Side chain replacements in a minibinder against a JAB domain-containing protein

A tryptophan, with a broad ring for packing and a ring NH for hydrogen bonding, is the most distinctive residue of the site considered here. The target is a JAB domain-containing protein from Paenibacillus, and the site comprises the tryptophan's helix, the loop before it and a second helical stretch. All structures and outcomes below are computed from models of the interface, not measured.

Target sequence: MPASHETRQEIWLCASCKKQISEHLTSGLPYETCGVLQGRADMDGLWIDNFIPIRNAAPDPLHHFSLHPEDWTKACLRGDSLIGLFHSHPHSPPLPSSEDLRQLPLFAGMLGVYLIGSPDGDDGEIELNGYRIRQGSDGGYTLQPAVIRHG

Starting binder sequence: SMAEAFMILLRNVGDMVLFGIESEDKRARGEAVIQEFEKKYAGDHTTDEVLQILADLYAELVAIANE

The 67-residue binder meets the target with its first and third helices. From helix 1, Leu9, Asn12, Met16 and Phe19 reach the surface around target Trp72 and Leu106. From helix 3, Val50, Leu51, Leu54 and Tyr58 lie along the target helix between Pro69 and Leu77. Each round modifies the best design so far, initially this one, and is compared with it.

Round 1 makes the replacement F19A. If it goes ahead, the starting design is predicted to remain the better binder. Binder Phe19 rests against target Arg102, Gln103 and Leu106, whereas alanine only grazes Leu106. The ring probably covers both the leucine and the carbon-rich stems of its polar neighbours, a patch too wide for a methyl group. Phe19 stays.

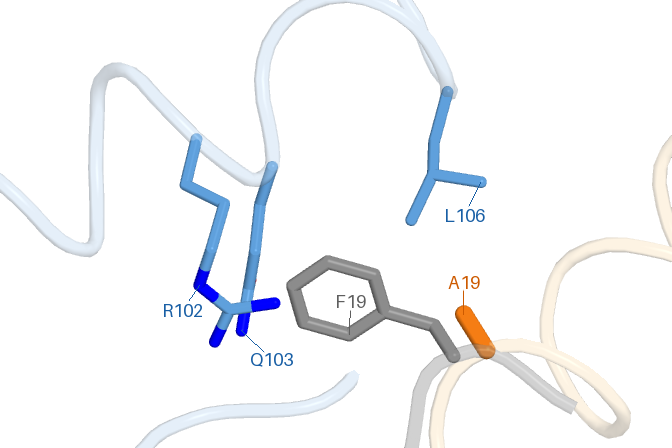
F19A beside target Arg102, Gln103 and Leu106, with the old side chain gray, the new one orange and target residues blue. The close-ups each come from a single predicted structure, whose polar contacts are dashed; some don't hold up in repeat predictions, and the text doesn't count them.

Round 2 tries L9I+D44E, and affinity probably stays level with the best design so far. At binder position 9, isoleucine meets target Thr73, Cys76 and Leu77 just as leucine does, consistent with their equal size and similar hydrophobicity. Binder position 44 lies in a loop and makes no lasting target contact with either acidic side chain. Neither replacement is carried forward.

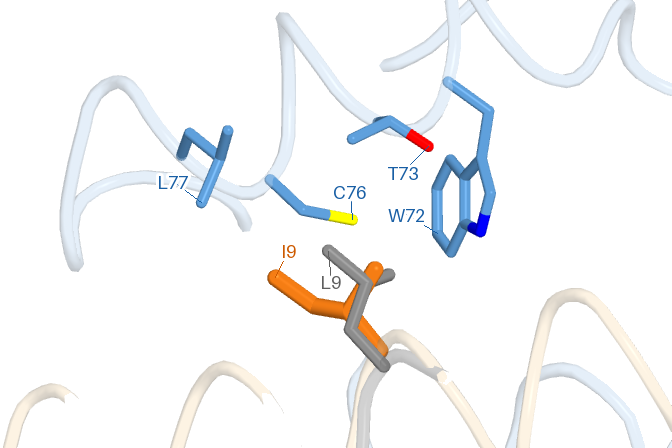
L9I beside target Trp72, Thr73, Cys76 and Leu77.

Round 3 tests L51Y on the target: a probable impairment. In binder helix 3, leucine and tyrosine both lie against target Thr73, Lys74 and Leu77, so the contacts alone do not explain the loss. A flat, bulky ring may fit this helical surface less comfortably. Leu51 stays.

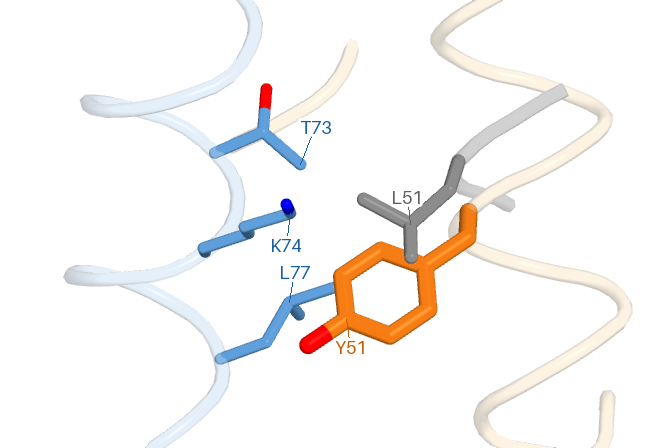
L51Y beside target Thr73, Lys74 and Leu77.

Round 4 combines L9F+F19M+Y58R, and the complex is likely much looser than with the best design so far. The binder can no longer be placed reliably, so its new contacts are unknown. The replacements put a ring beside target Thr73, Cys76 and Leu77, remove one beside target Leu106, and exchange the tyrosine on target Pro69 for a charged chain. Any of these could contribute, and all are dropped.

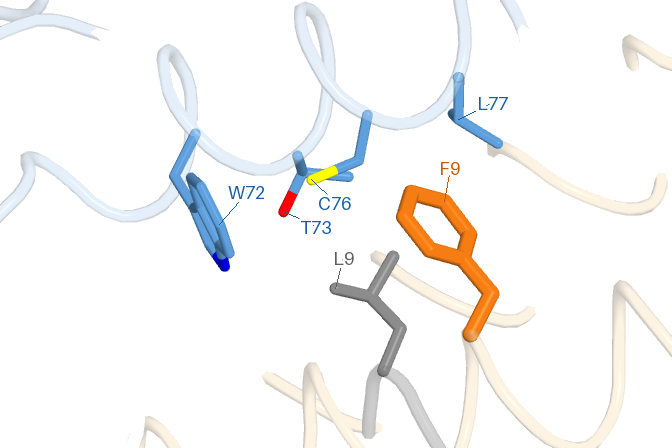
L9F with target Trp72, Thr73, Cys76 and Leu77.

Round 5 introduces M16Q, which is predicted to produce tighter binding than the best design so far. Binder Met16 lies against target Leu67 and Trp72. Glutamine keeps the Leu67 contact, trades Trp72 for Phe107, and forms hydrogen bonds to Ser66 and the backbone of Leu67. Although the surroundings are largely hydrophobic, the target loop offers polar groups, and an amide of about methionine's length apparently satisfies them. M16Q is carried forward.

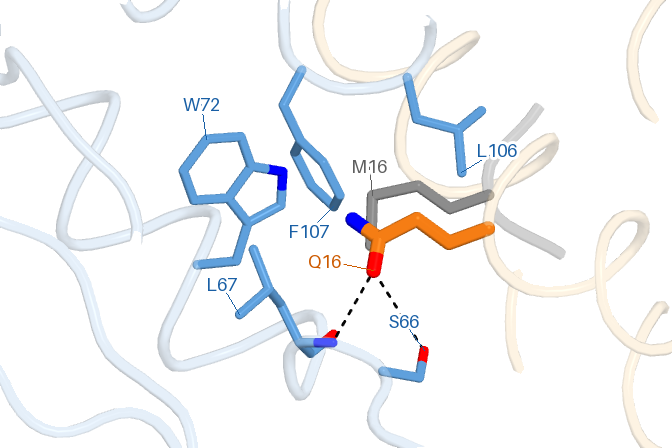
M16Q among target Ser66, Leu67, Trp72, Leu106 and Phe107.

Round 6 pairs Q16M+L51I. If the pair goes ahead, the best design so far is expected to remain the stronger binder. Methionine at binder position 16 contacts target Leu67, Trp72 and Phe107 but gives up the hydrogen bonds to the loop. Binder position 51, which in the current design touches target Thr73 and Lys74, shifts to Leu77 as isoleucine. Undoing the previous gain could explain the decline, leaving the effect of L51I uncertain. Neither is kept.

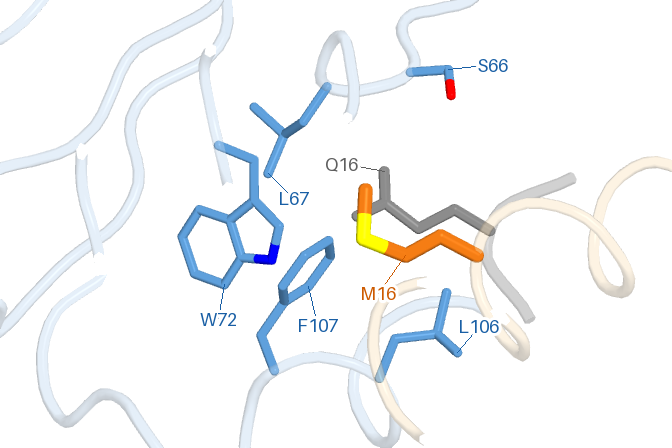
Q16M among target Ser66, Leu67, Trp72, Leu106 and Phe107.

Round 7 tries L9Y, and affinity probably sinks far below the best design so far. Binder Leu9 currently nestles against target Trp72, Thr73 and Cys76, while the tyrosine variant has no dependable bound arrangement. Because this replacement comes alone, the loss can be assigned to it. The space seems to suit a compact aliphatic group better than a long aromatic one, which also fits the result with Phe9 in round 4. Leu9 stays.

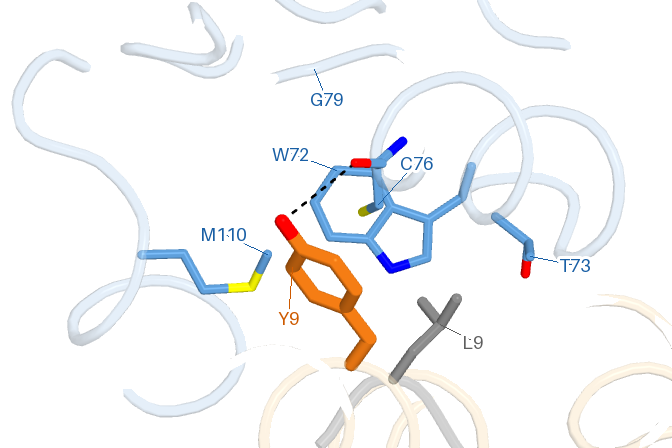
L9Y with target Trp72, Thr73, Cys76, Gly79 and Met110.

Round 8 tests L9I+G20F on the target: a probable large improvement. Binder position 9 keeps target Thr73 and Cys76 and exchanges Trp72 for Leu77. Further along helix 1, Gly20 has no stable target contact, but phenylalanine reaches Pro59 and His64 in the target loop. Binder Val13 also gains a contact with target Pro69.

Proline and histidine rings are good packing partners for an aromatic side chain, and replacing glycine generally steadies a helix. Since the variant containing L9I in round 2 makes little difference, G20F is the likelier source of the gain, although it is not tested alone. Both replacements are carried forward.

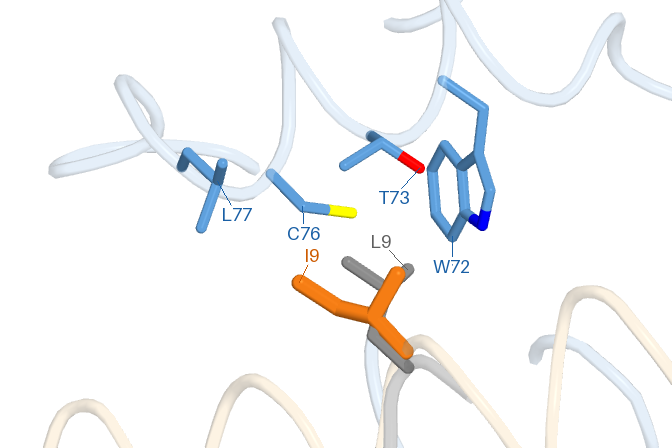
L9I with target Trp72, Thr73, Cys76 and Leu77.

Round 9 combines A3P+N12S, and the complex is likely no different in strength from that of the best design so far. Binder position 3 has no regular target contact before or after. Binder Asn12 hydrogen bonds to target Trp72 and the backbone of Leu106, and serine preserves these bonds. Its packing against Trp72 is lost, while binder Gln16 picks up target Leu106. A small polar side chain therefore seems sufficient at position 12. The pair is not adopted.

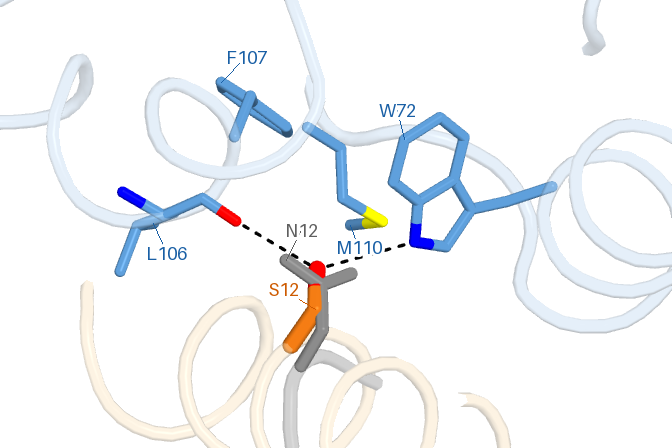
N12S beside target Trp72, Leu106, Phe107 and Met110.

Round 10 makes Q16I+F19Y+L54T. If these go ahead, the best design so far is predicted to be the better binder by a wide margin. Binder Ile16 cannot hydrogen bond through its side chain and merely brushes target Ser66, Leu67 and Leu106. Binder Tyr19 gains a hydrogen bond to target Glu99 but loses Arg102, and Thr54 retains the contact with target Thr73.

Elsewhere, binder Asn12 loses its hold on target Trp72, while binder Phe20 and Val50 gain target Ser66 and Leu77, respectively. Disruption of the polar contacts at positions 12 and 16 is a plausible cause, though the replacements cannot be separated. None is kept.

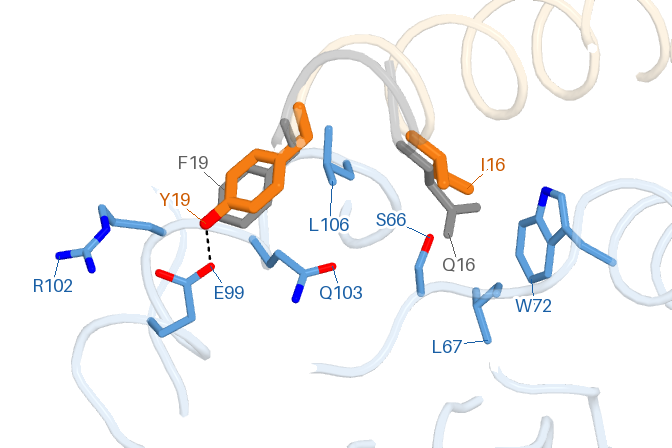
F19Y and Q16I with target Ser66, Leu67, Trp72, Glu99, Arg102, Gln103 and Leu106.

Round 11 tries Q16Y+F19A+Y58N, and affinity probably falls far below the best design so far. No trustworthy model of the complex emerges. The binder loses the amide that bonds to target Ser66 and Leu67, along with the rings that cover target Leu106 and Pro69. F19A is already unfavorable alone in round 1, but the shares of the others are unknown. All are dropped.

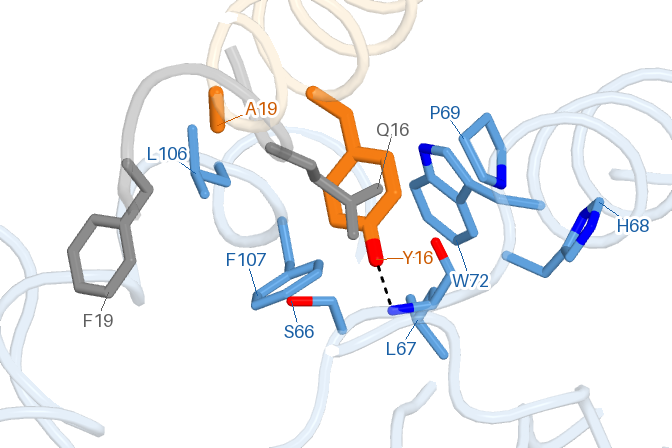
Q16Y and F19A with target Ser66, Leu67, His68, Pro69, Trp72, Leu106 and Phe107.

Round 12 tests Q16F+F20I+Y58Q on the target: a probable severe impairment. The binder's placement is again too uncertain for contacts to be read. Phenylalanine cannot reproduce the hydrogen bonds of binder Gln16, isoleucine may fall short of target Pro59 and His64, and glutamine offers target Pro69 no ring. These are inferences from chemistry, and no single replacement can be blamed. The design is unchanged.

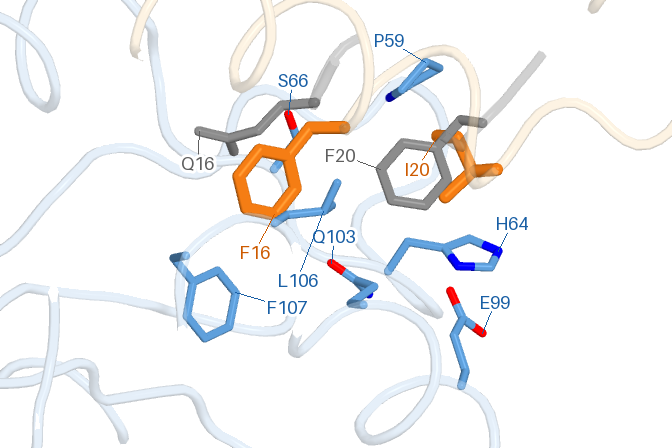
Q16F and F20I with target Pro59, His64, Ser66, Glu99, Gln103, Leu106 and Phe107.

Round 13 combines N12R+V50K, and the complex is likely far looser than with the best design so far. Beforehand, binder Asn12 bonds to target Trp72 and the Leu106 backbone, and binder Val50 lightly touches target Thr73 and Leu77. Afterwards, no reliable docking is found. Both replacements bring long, positively charged chains toward largely nonpolar surfaces, where crowding or the cost of burying charge may be responsible. Neither is kept.

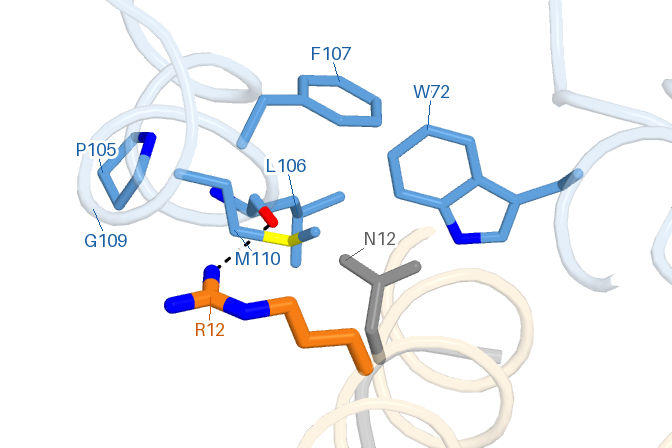
N12R with target Trp72, Pro105, Leu106, Phe107, Gly109 and Met110.

Round 14 applies F19A to the current design, where it is predicted to produce much looser binding. Binder Phe19 now spans target Glu99, Arg102, Gln103 and Leu106, whereas alanine only skims Gln103. A new contact between binder Phe20 and target Ser66 does not compensate. Together with round 1, this suggests that position 19 needs a large side chain even with another ring next to it. Phe19 stays.

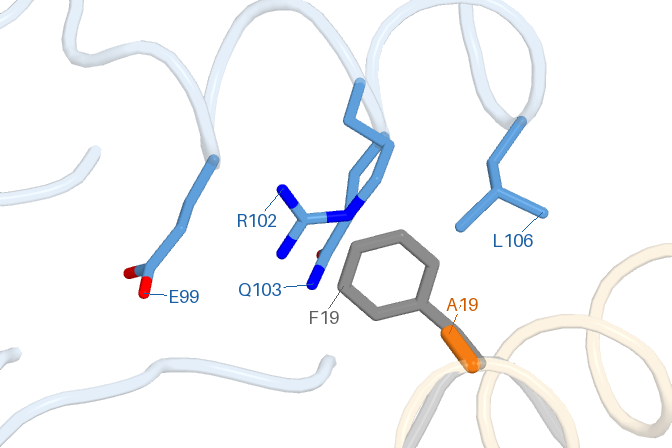
F19A beside target Glu99, Arg102, Gln103 and Leu106.

Round 15 introduces M7R, and the computed affinity holds steady. Neither methionine nor arginine at binder position 7 engages the target consistently, although binder Phe20 again picks up target Ser66. Helix 1 can apparently accept a charge at a position outside the interface. The replacement is not carried forward.

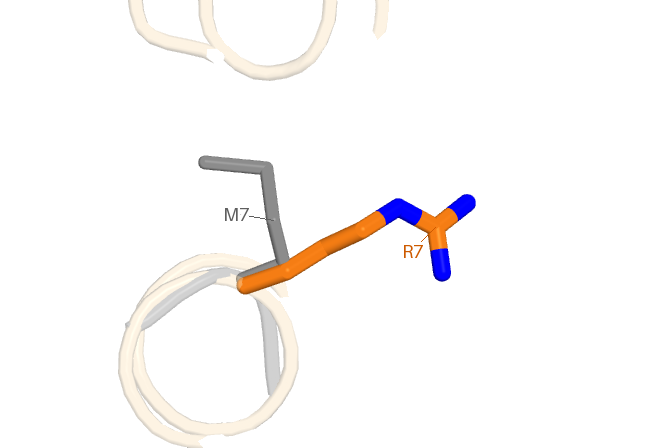
M7R in the binder, with no target residue near enough to be drawn.

Round 16 pairs V13F+F20Y. If the pair goes ahead, the best design so far is expected to remain much the better binder. Binder Val13 sits against target Pro69, and Phe20 against target Pro59 and His64, but the variant has no credible bound position. A ring at position 13 may crowd the interface, or the added hydroxyl at position 20 may be buried without a partner. The round cannot distinguish these possibilities, and both replacements are dropped.

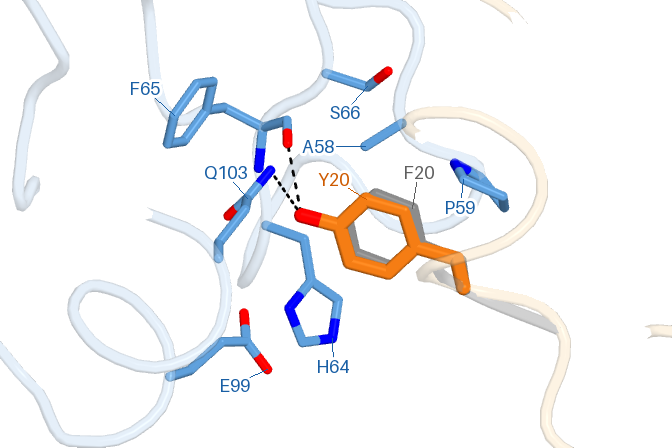
F20Y with target Ala58, Pro59, His64, Phe65, Ser66, Glu99 and Gln103.

Round 17 tries Q16G+L51I+L54S, and affinity probably drops far below the best design so far. Binder Gly16 loses the hydrogen bonds to the loop and scarcely reaches target Ser66. In helix 3, Ile51 moves from target Thr73 and Lys74 to Leu77, and Ser54 keeps only a faint contact with Thr73. Binder Phe19 also loses target Leu106, although binder Phe20 and Val50 gain target Ser66 and Leu77, respectively. Removing side chain volume from both helices probably leaves the interface underpacked. None is kept.

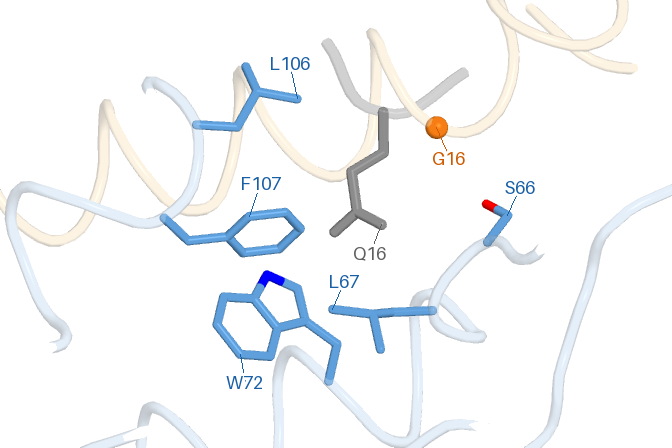
Q16G among target Ser66, Leu67, Trp72, Leu106 and Phe107.

Round 18 tests A5L+V50I+L54I on the target: a probable improvement. Binder Ala5 has no persistent target contact, while leucine just reaches target Cys76 and Leu77. Isoleucine at binder position 50, one carbon larger than valine, turns a glancing contact with target Leu77 into firm packing. Binder position 54 shifts from target Thr73 to Pro69. Closer hydrophobic coverage of this target helix may explain the gain, but the credit belongs to the set. All three are carried forward.

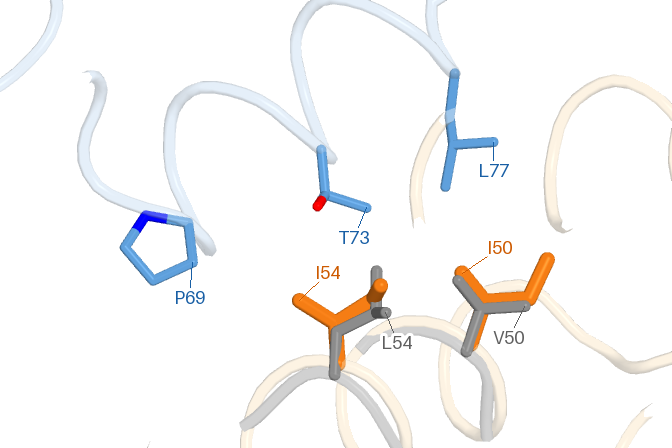
L54I and V50I beside target Pro69, Thr73 and Leu77.

The best design overall carries A5L+L9I+M16Q+G20F+V50I+L54I and is predicted to bind far better than the starting design, with a confidently modelled interface.

Final binder sequence: SMAELFMIILRNVGDQVLFFIESEDKRARGEAVIQEFEKKYAGDHTTDEILQIIADLYAELVAIANE

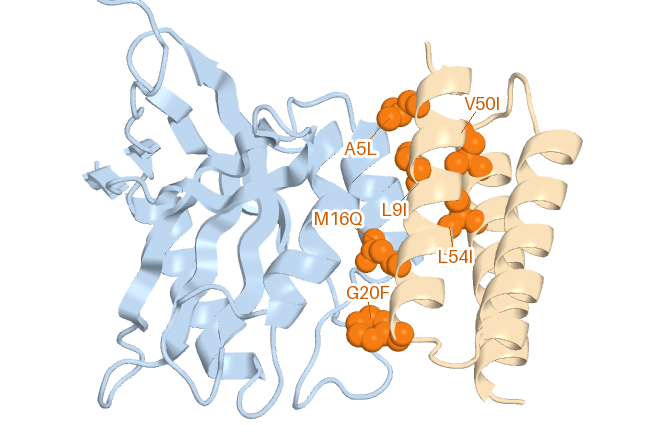
The whole final complex, with the target pale blue, the binder pale orange and the side chains that differ from the start as orange spheres.

Against this target, the predictions favor a binder helix with polar side chains at the middle of its contact face and hydrophobic ones on either side. Position 16 is best served by glutamine, bonded to target Ser66 and the Leu67 backbone. Position 12 accepts asparagine or serine, bonded to target Trp72 and the Leu106 backbone. On one side, phenylalanine is favored at position 19, over target Glu99, Arg102, Gln103 and Leu106, and at position 20, against target Pro59 and His64. On the other, position 9 takes leucine or isoleucine against target Thr73 and Cys76.

The favored design completes the interface with mostly aliphatic packing. Binder Ile8 meets target Met110, Ile50 meets target Leu77, and Leu51 meets target Thr73 and Lys74, while binder Val13, Ile54 and Tyr58 gather around target Pro69.

The predictions argue most directly against tyrosine at binder positions 9 and 51, alanine at 19, and methionine in place of glutamine at 16. With less certainty, because the replacements come in groups, they also disfavor other nonpolar or aromatic residues at 16, long charged chains at 12 and 50, a ring at 13, small polar residues at 54, and the loss of Phe20 or Tyr58.